Scientist: The target is a bacterial Ig domain-containing protein from Bacillaceae.

Target sequence: MEDKTAPTAPTVNPFGDNQLTITGKAEAGAKVTIKRGKTVLGTGTTSSKGTYSVRIKSKQKAGTVLTAYATDKAGNTSAGKSIKVEDKTAPTAPTVNPFGDNQTTITGKAEAGAKVTIKRGKTVLGTGTTSSKGTYSVRIKSKQKAGTVLTAYATDKAGNTSAGKSFKVTDKTAPGVPTAGKVTYKSTKVSGKAEKYATVYIYNGSHYVGKATASSKGAYTVHMKKQKRGSTLKIYAKDKAGNKSKYRYVRVK

Starting binder sequence: GPYDAVVDLANRLQPADPAEQRQLIAAVIDRYPGSLAAFERLLRNLPGDRVLRRFYDLFREIWREKQ

Modelled complex:
């Protein structure tokens, strides 16, 4: 006697847009067919333990409906079991705008709606949600030393986390304002103190006067031509990273 | 004299917060007759200095309040 009773519909395990193998349970020995609409994507035979594994040729977009059918050896085909392909694709790593040791807000771009996480090693420093325009702003509790390596991750609403984007905290801390001794119209140098190794620049109005690099102890001497009595010098330091101090104004007496 | 005072003021204004800046400016105005003209001279000596221009604008605002 032929078996005229169709098998029960297969089960289908969750299946993602990054996968090629669909698994589940069905009647032992039954042929499982995976369709997208009318298109057969693949077939496989259910093991004696009632499990099946069907490999398909190409990945399917998240949201695509796939349907599994079981056909027994007598040729009876079950009702279909439909699933939607899940979003298992991680977002791309965030971009990170330059971030300095004088800042506490990290900005950049990431997949819209994704949660951006900023880490130092294993320590989470802060999180934020990426706007609909793809921009994020993550505030952290404390400034980070220049040279510290931080890593940004994006996690989408499905829970997929990007590769990390590593970045170094830049030196954005300006040197202090240089001191300067008295300057007269007879002076051929200006001496004082500045951040060690910073370069001290002197201008008289818009005219360049001279520069010198401060020693390991912060002492500097700028050699210069005599400057007109009553003029005003503008003095500042620039560190190796290019950060510029505020100005010191000195009248030439 | 008033010129030296405004040069010193310009150095003292840069690290100061806005409330302290107003106090420092007021003190120079009260102590040094001619300090407005002296600040104008300082601006002429450093044309295009946006930091000094901002401080001068604040100085003039406070000066007018005291008239």
């Amino acid at each position: 006697m032929e078996d005229k009773t169709a098998p029960t519909a297969p089960t289908v395990n969750p299946f993602g847009d990054n996968q090629l193998t669909i698994t589940g349970k069905a009647e032992a020995g039954a042929k499982v067919t995976i369709k997208r609409g009318k298109t057969v994507l693949g077939t496989g035979t259910t093991s004696s333990k009632g499990t099946y594994s069907v490999r398909i040729k190409s990945k399917q977009k998240a949201g695509t409906v796939l349907t599994a059918y079981a056909t027994d050896k007598a040729g009876n085909t079950s009702a279909g079991k439909s699933i939607k392909v899940e979003d298992k694709t991680a977002p791309t790593a965030p971009t990170v705008n330059p971030f300095g040791d004088n800042q506490t807000t990290i900005t950049g771009k990431a997949e819209a709606g994704a949660k951006v996480t900023i880490k130092r090693g294993k320590t989470v420093l802060g999180t934020g949600t990426t706007s609909s325009k793809g921009t994020y702003s993550v505030r952290i509790k404390s400034k980070q030393k220049a040279g510290t390596v931080l890593t940004a991750y994006a996690t989408d609403k499905a829970g997929n986390t990007s590769a990390g984007k590593s970045f170094k905290v830049t030196d954005k801390t300006a040197p202090g304002v240089p001191t300067a001794g008295k300057v007269t119209y007879k002076s051929t140098k200006v001496s004082g103190k500045a951040e060690k190794y910073a370069t001290v620049y002197i201008y008289n109005g818009s005219h360049y006067v001279g520069k010198a690099t401060a020693s390991s102890k912060g002492a500097y001497t700028v050699h210069m031509k005599k400057q007109k009595r009553g003029s005003t010098l503008k003095i500042y330091a620039k560190d190796k990273a290019g950060n510029k101090s505020k100005y010191r104004y000195v009248r030439v007496k | 004299g008033p010129y030296d005072a405004v040069v010193d003021l310009a150095n003292r204004l840069q690290p100061a917060d806005p409330a302290e800046q107003r106090q420092l400016i007021a003190a120079v105005i009260d102590r040094y007759p001619g300090s407005l003209a002296a600040f104008e001279r300082l601006l002429r000596n450093l044309p295009g200095d946006r930091v000094l221009r901002r401080f001068y604008d604040l100085f003039r605002e406070i000066w007018r309040e005291k008239q």

Colleague: The structures and the shifts in binding all come from a computational model of the interface, rather than from measurement.

Scientist: Is the interaction with the target likely to be reinforced by Asp49Leu in the binder?

Colleague: No, it is likely left as is. Asp49 sits in a loop, where it forms a salt bridge with the target's Lys234 and both touches and hydrogen-bonds to the target's Tyr249. Leucine gives up those polar bonds and rests against the target's Tyr247 and Tyr249, while some contacts elsewhere drop away. The added nonpolar contact may roughly offset the losses. The starting design remains our template, the best design so far.

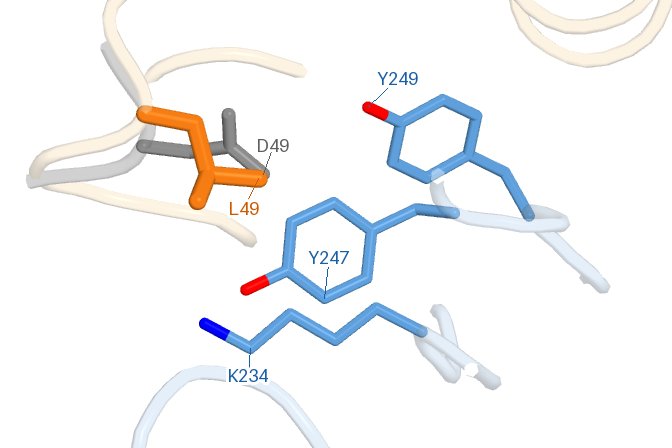
The binder's Asp49Leu change, with the old side chain in gray, the new one in orange, and the target's Lys234, Tyr247 and Tyr249 in blue. Throughout, dashed lines are the polar contacts of just the one model drawn; only those that persist from model to model count as bonds in the text.

Scientist: Does Asp4Tyr, in the binder's first helix, weaken binding?

Colleague: Yes, it is predicted to. Asp4 makes a salt bridge with the target's Arg251. Tyrosine lies against that arginine and the target's Lys253, but has no negative charge to offer either. Beside these basic residues, pairing charges seems to be worth more than covering surface. The template keeps Asp4.

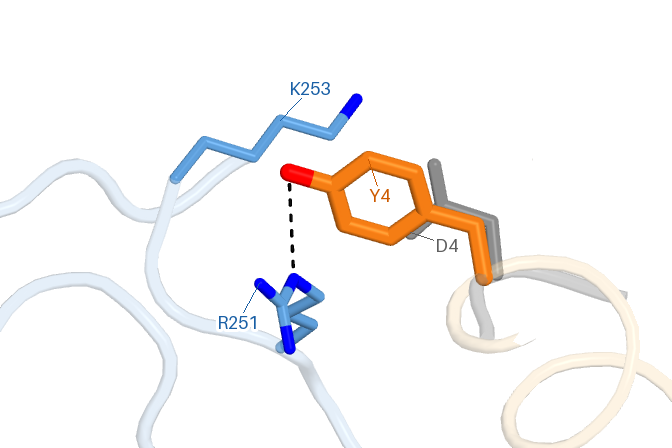
The binder's Asp4Tyr change, with the target's Arg251 and Lys253.

Scientist: Say we engineer Asn11Ile into the same helix. Gain, loss, or no real change in binding?

Colleague: A large predicted loss. Asn11 nestles against the target's Arg248 and Tyr249 and hydrogen-bonds to the backbone of that tyrosine, which lies in a strand. With isoleucine, the binder cannot be placed reliably on the target, so there are no new contacts to read. Isoleucine's side chain cannot form hydrogen bonds, and losing that link may remove an anchor. Asn11 stays.

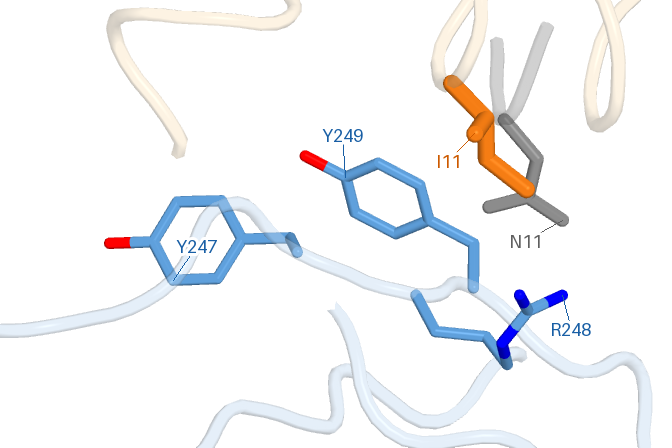
The binder's Asn11Ile change, with the target's Tyr247, Arg248 and Tyr249.

Scientist: Relative to the template, would Gln14Val be expected to raise or lower binding?

Colleague: Lower it, most likely. Gln14, further along the first helix, contacts the target's loop residues Lys246 and Tyr247. Its backbone hydrogen-bonds to the lysine, and it also bonds to the tyrosine's backbone. Valine keeps only the packing against Lys246, and contacts shift elsewhere too. It is probably too short and nonpolar to engage this loop as glutamine does, so we keep Gln14.

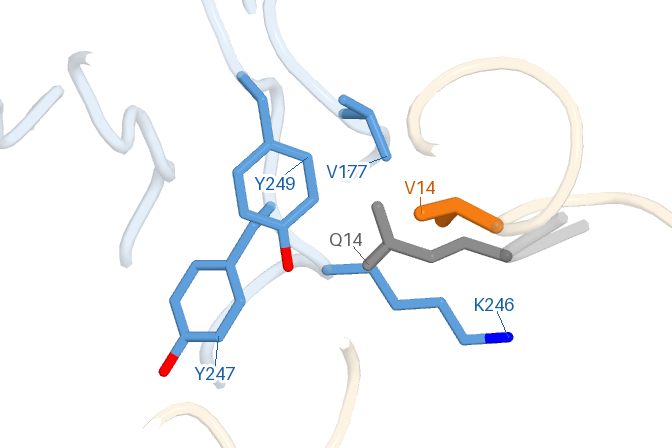
The binder's Gln14Val change, with the target's Val177, Lys246, Tyr247 and Tyr249.

Scientist: Would the Tyr56Phe mutant outcompete the template for the target?

Colleague: Plausibly not; they look evenly matched in the predictions. Position 56 is in the binder's fourth helix, and neither ring makes lasting contact with the target. The hydroxyl that is removed appears to matter little to the interface, and the template stays as it is.

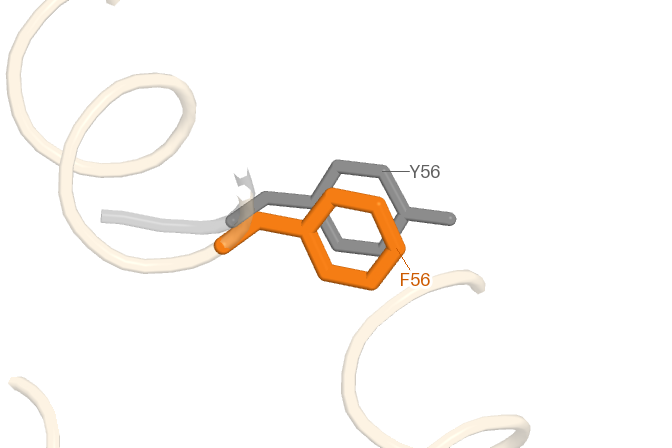
The binder's Tyr56Phe change, with no target residue near enough to be drawn.

Scientist: Is the interaction likely to be reinforced by Asn11Asp?

Colleague: No, it is likely undermined, and severely. Where asparagine bonds to the backbone of the target's Tyr249, aspartate yields no trustworthy bound arrangement. It has nearly the same shape, but replaces the amide with a charged group that cannot donate a hydrogen bond. Isoleucine cannot donate one either, so I infer that this site needs a donor. We keep the asparagine.

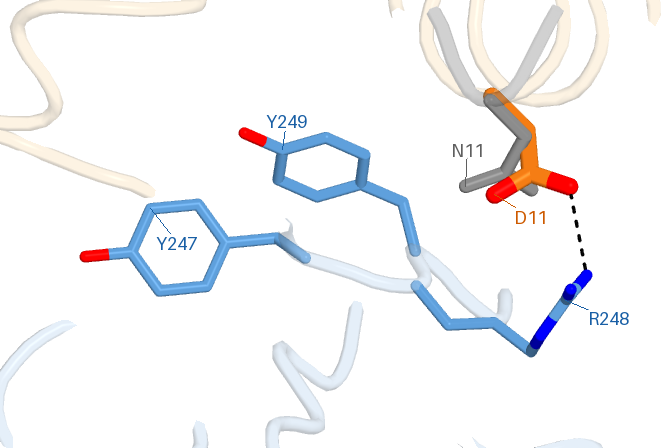
The binder's Asn11Asp change, with the target's Tyr247, Arg248 and Tyr249.

Scientist: Does Leu46Phe, in the loop after the binder's third helix, weaken binding?

Colleague: No, it is predicted to strengthen it. Leu46 lies across the target's Thr232, Lys234 and Tyr249. Phenylalanine keeps those partners and also reaches the target's Gly205. The broad ring plausibly covers this patch more fully, even though the binder's Leu42 and Asp49 lose their packing against Thr232 and Tyr249, respectively. This mutant becomes the template.

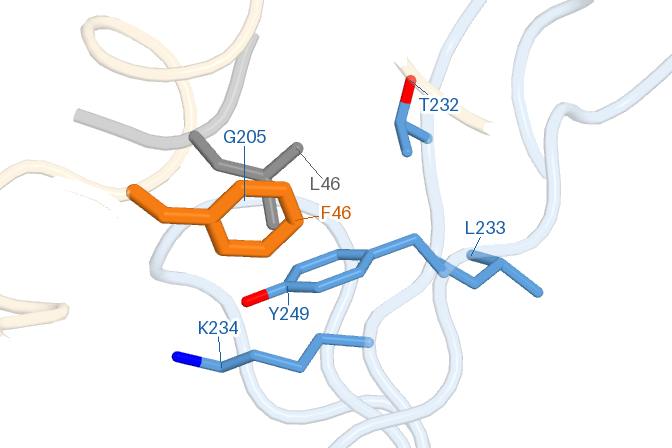
The binder's Leu46Phe change, with the target's Gly205, Thr232, Leu233, Lys234 and Tyr249.

Scientist: Say we add Ala10Val in the first helix. Gain, loss, or no real change?

Colleague: No real change in predicted binding. Alanine already touches the target's Tyr249, and the larger valine finds no further partner. Elsewhere, the binder's Leu42 regains contact while its Asp4 and Gln14 lose some. The extra bulk seems to be tolerated without adding anything, so Ala10 stays.

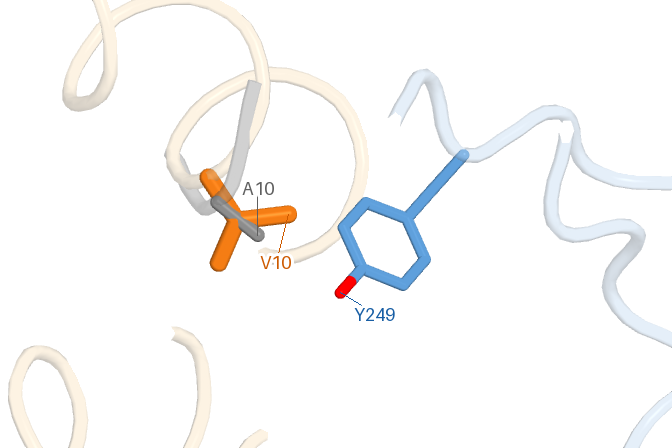
The binder's Ala10Val change, with the target's Tyr249.

Scientist: Would Val28Ile be expected to raise or lower binding relative to the template?

Colleague: Neither; it would likely leave binding unchanged. This position is in the binder's second helix, and neither valine nor the slightly longer isoleucine engages the target consistently. The change is not carried forward.

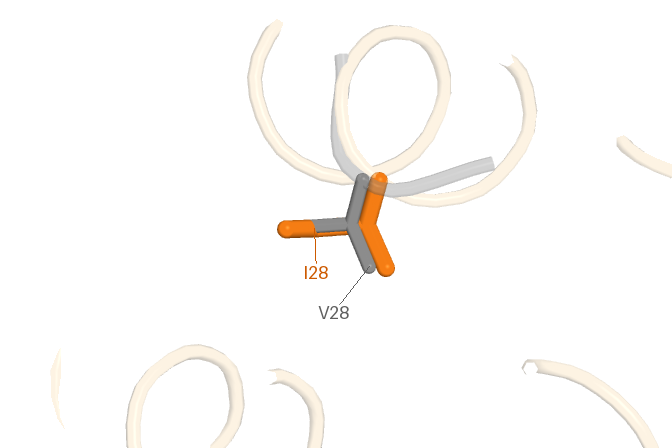
The binder's Val28Ile change, with no target residue close enough to show.

Scientist: Would the Pro47Thr mutant outcompete the template?

Colleague: No, it is predicted to lose. Proline and threonine alike only graze the target's Ser206, and the small shifts elsewhere offer no clear explanation. Proline restricts the backbone, so it may help shape the binder loop that carries Phe46, but that is conjecture. We keep Pro47.

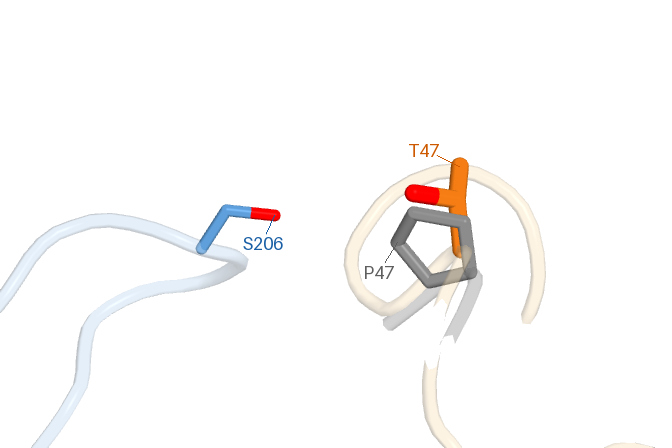
The binder's Pro47Thr change, with the target's Ser206.

Scientist: Is Ser35Ala, in the binder's third helix, likely to reinforce the interaction?

Colleague: No, it likely leaves it as is. Neither residue has a persistent partner on the target. Alanine generally suits a helix better than serine, but any such benefit does not show in the predicted binding. The template keeps Ser35.

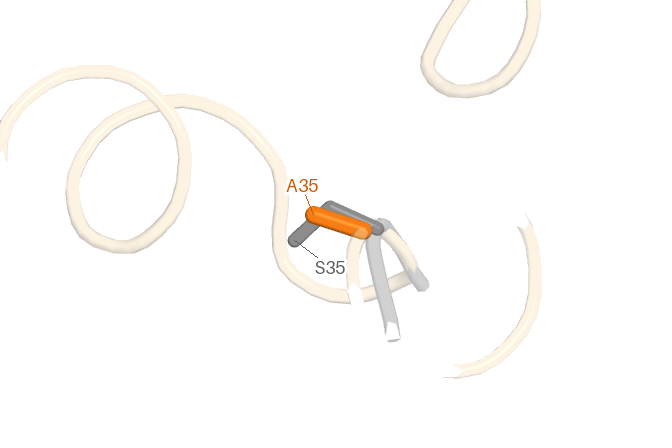
The binder's Ser35Ala change, with no target residue within drawing distance.

Scientist: Does Leu52Phe, in the fourth helix, weaken binding?

Colleague: Yes, the prediction is that it does. Both side chains lean on the target's Tyr249, and the binder's Val7 and Leu42 even gain contact with the target's Thr232, so the contacts don't account for the loss. Perhaps the larger, rigid ring fits this space less comfortably. Leu52 stays.

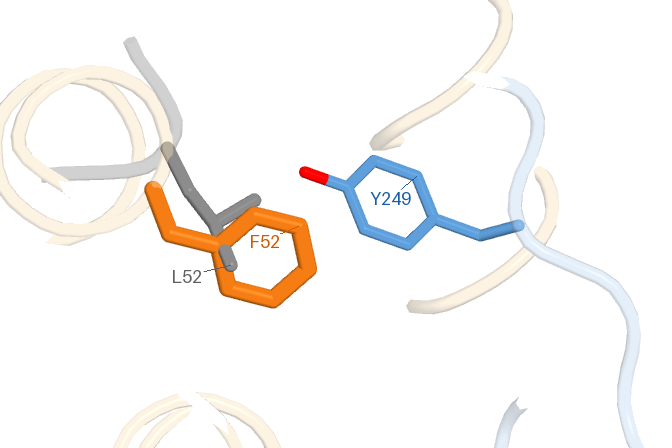
The binder's Leu52Phe change, with the target's Tyr249.

Scientist: Say we put Val51Glu next door. Gain, loss, or no real change?

Colleague: A predicted gain. In the current template, Val51 has no stable contact with the target. Glutamate reaches the target's Lys246, lying against it and forming a salt bridge. The binder's Gln14 loses its hydrogen bonds to that target loop and its contact with Tyr247 there, but the new charge pair apparently outweighs this. Glu51 joins Phe46 in the template.

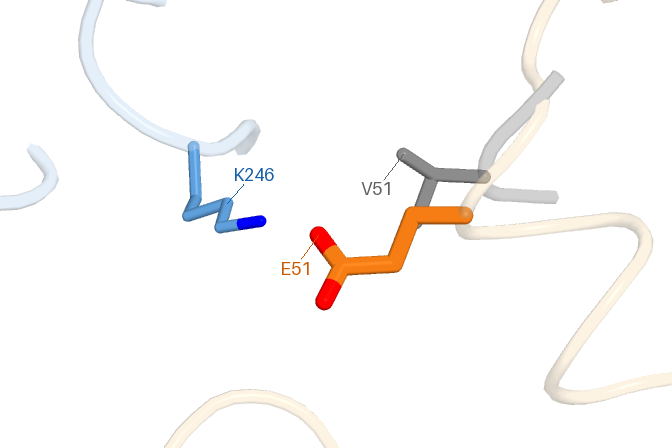
The binder's Val51Glu change, with the target's Lys246.

Scientist: Relative to this updated template, would Asn11Ile be expected to raise or lower binding?

Colleague: Lower it, most likely, and by a lot. In the template, Asn11 still touches the target's Arg248 and Tyr249 and bonds to the latter's backbone. With isoleucine, the predictions again fail to settle on a credible complex. The gains at binder positions 46 and 51 seem unable to replace that hydrogen bond, so Asn11 remains.

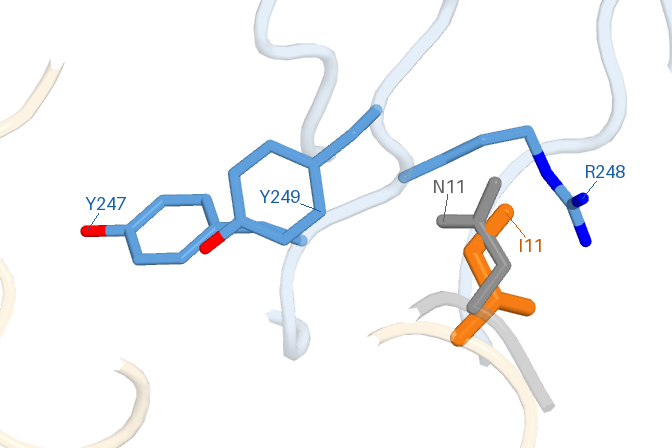
The binder's Asn11Ile change, shown with the target's Tyr247, Arg248 and Tyr249.

Scientist: Would the Asn45His mutant outcompete the template for the target?

Colleague: Yes, on the predictions it plausibly would. Asn45, in the binder's third helix, only brushes the target's Gly205, Ser206 and Thr232. Histidine settles against the target's Asn204, Gly205 and Thr232, hydrogen-bonding to Asn204 and to the backbones of Gly205 and Thr232. Its ring can both donate and accept hydrogen bonds, which probably suits this polar patch. The binder's Val7 also gains contact with the target's Thr232 and Arg251, and its Phe46 with the target's Leu233. His45 is kept.

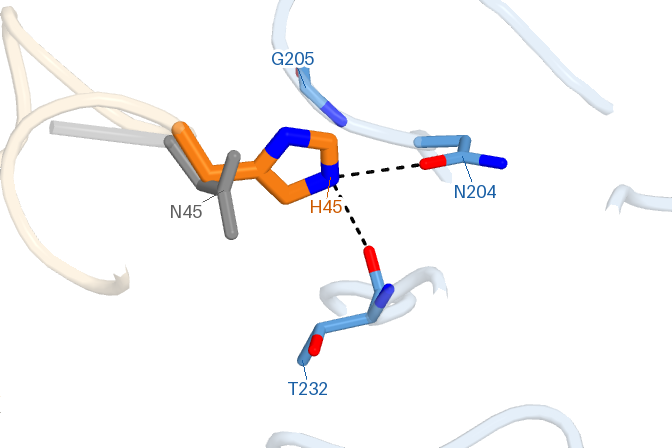
The binder's Asn45His change, with the target's Asn204, Gly205 and Thr232.

Scientist: Which design comes out best overall?

Colleague: The one combining Asn45His, Leu46Phe and Val51Glu. It is predicted to bind far better than the starting design, and its interface is modelled with confidence.

Final binder sequence: GPYDAVVDLANRLQPADPAEQRQLIAAVIDRYPGSLAAFERLLRHFPGDRELRRFYDLFREIWREKQ

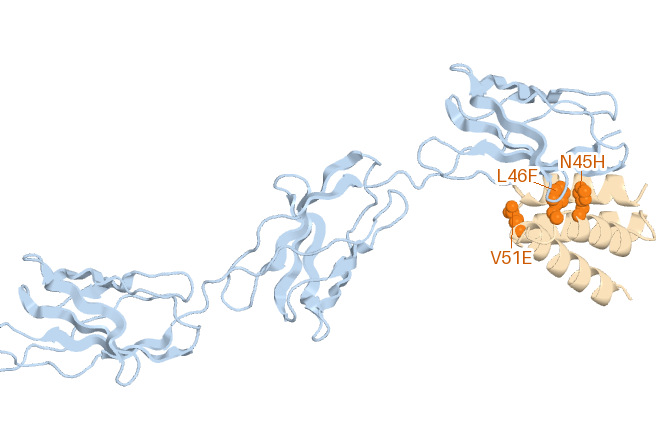
The whole final complex, with the target in pale blue, the binder in pale orange, and the binder's His45, Phe46 and Glu51 side chains as orange spheres.

Scientist: So what does this target want from a binder?

Colleague: The predictions favor hydrogen bonds to the target's backbone, with well-fitted packing around them. Binder position 11 is the most sensitive of those tried, and favors asparagine against the backbone of the target's Tyr249. Position 45 favors histidine, bridging the target's Asn204, Gly205 and Thr232. Position 46 favors an aromatic ring spanning the target's Gly205, Thr232 to Lys234, and Tyr249, while the binder's smaller nonpolar Val7, Ala10 and Leu52 also gather around that tyrosine.

They also favor acidic side chains facing the target's basic ones: the binder's Asp4 with Arg251, and its Glu51 with Lys246. Its Asp49 pairs with the target's Lys234, though leucine does about as well there in the starting design.

What they disfavor in the binder is isoleucine or aspartate at 11 above all, then tyrosine at 4, valine at 14, threonine in place of Pro47, and phenylalanine at 52. Conservative changes away from the interface, at 28, 35 and 56, bring no predicted benefit.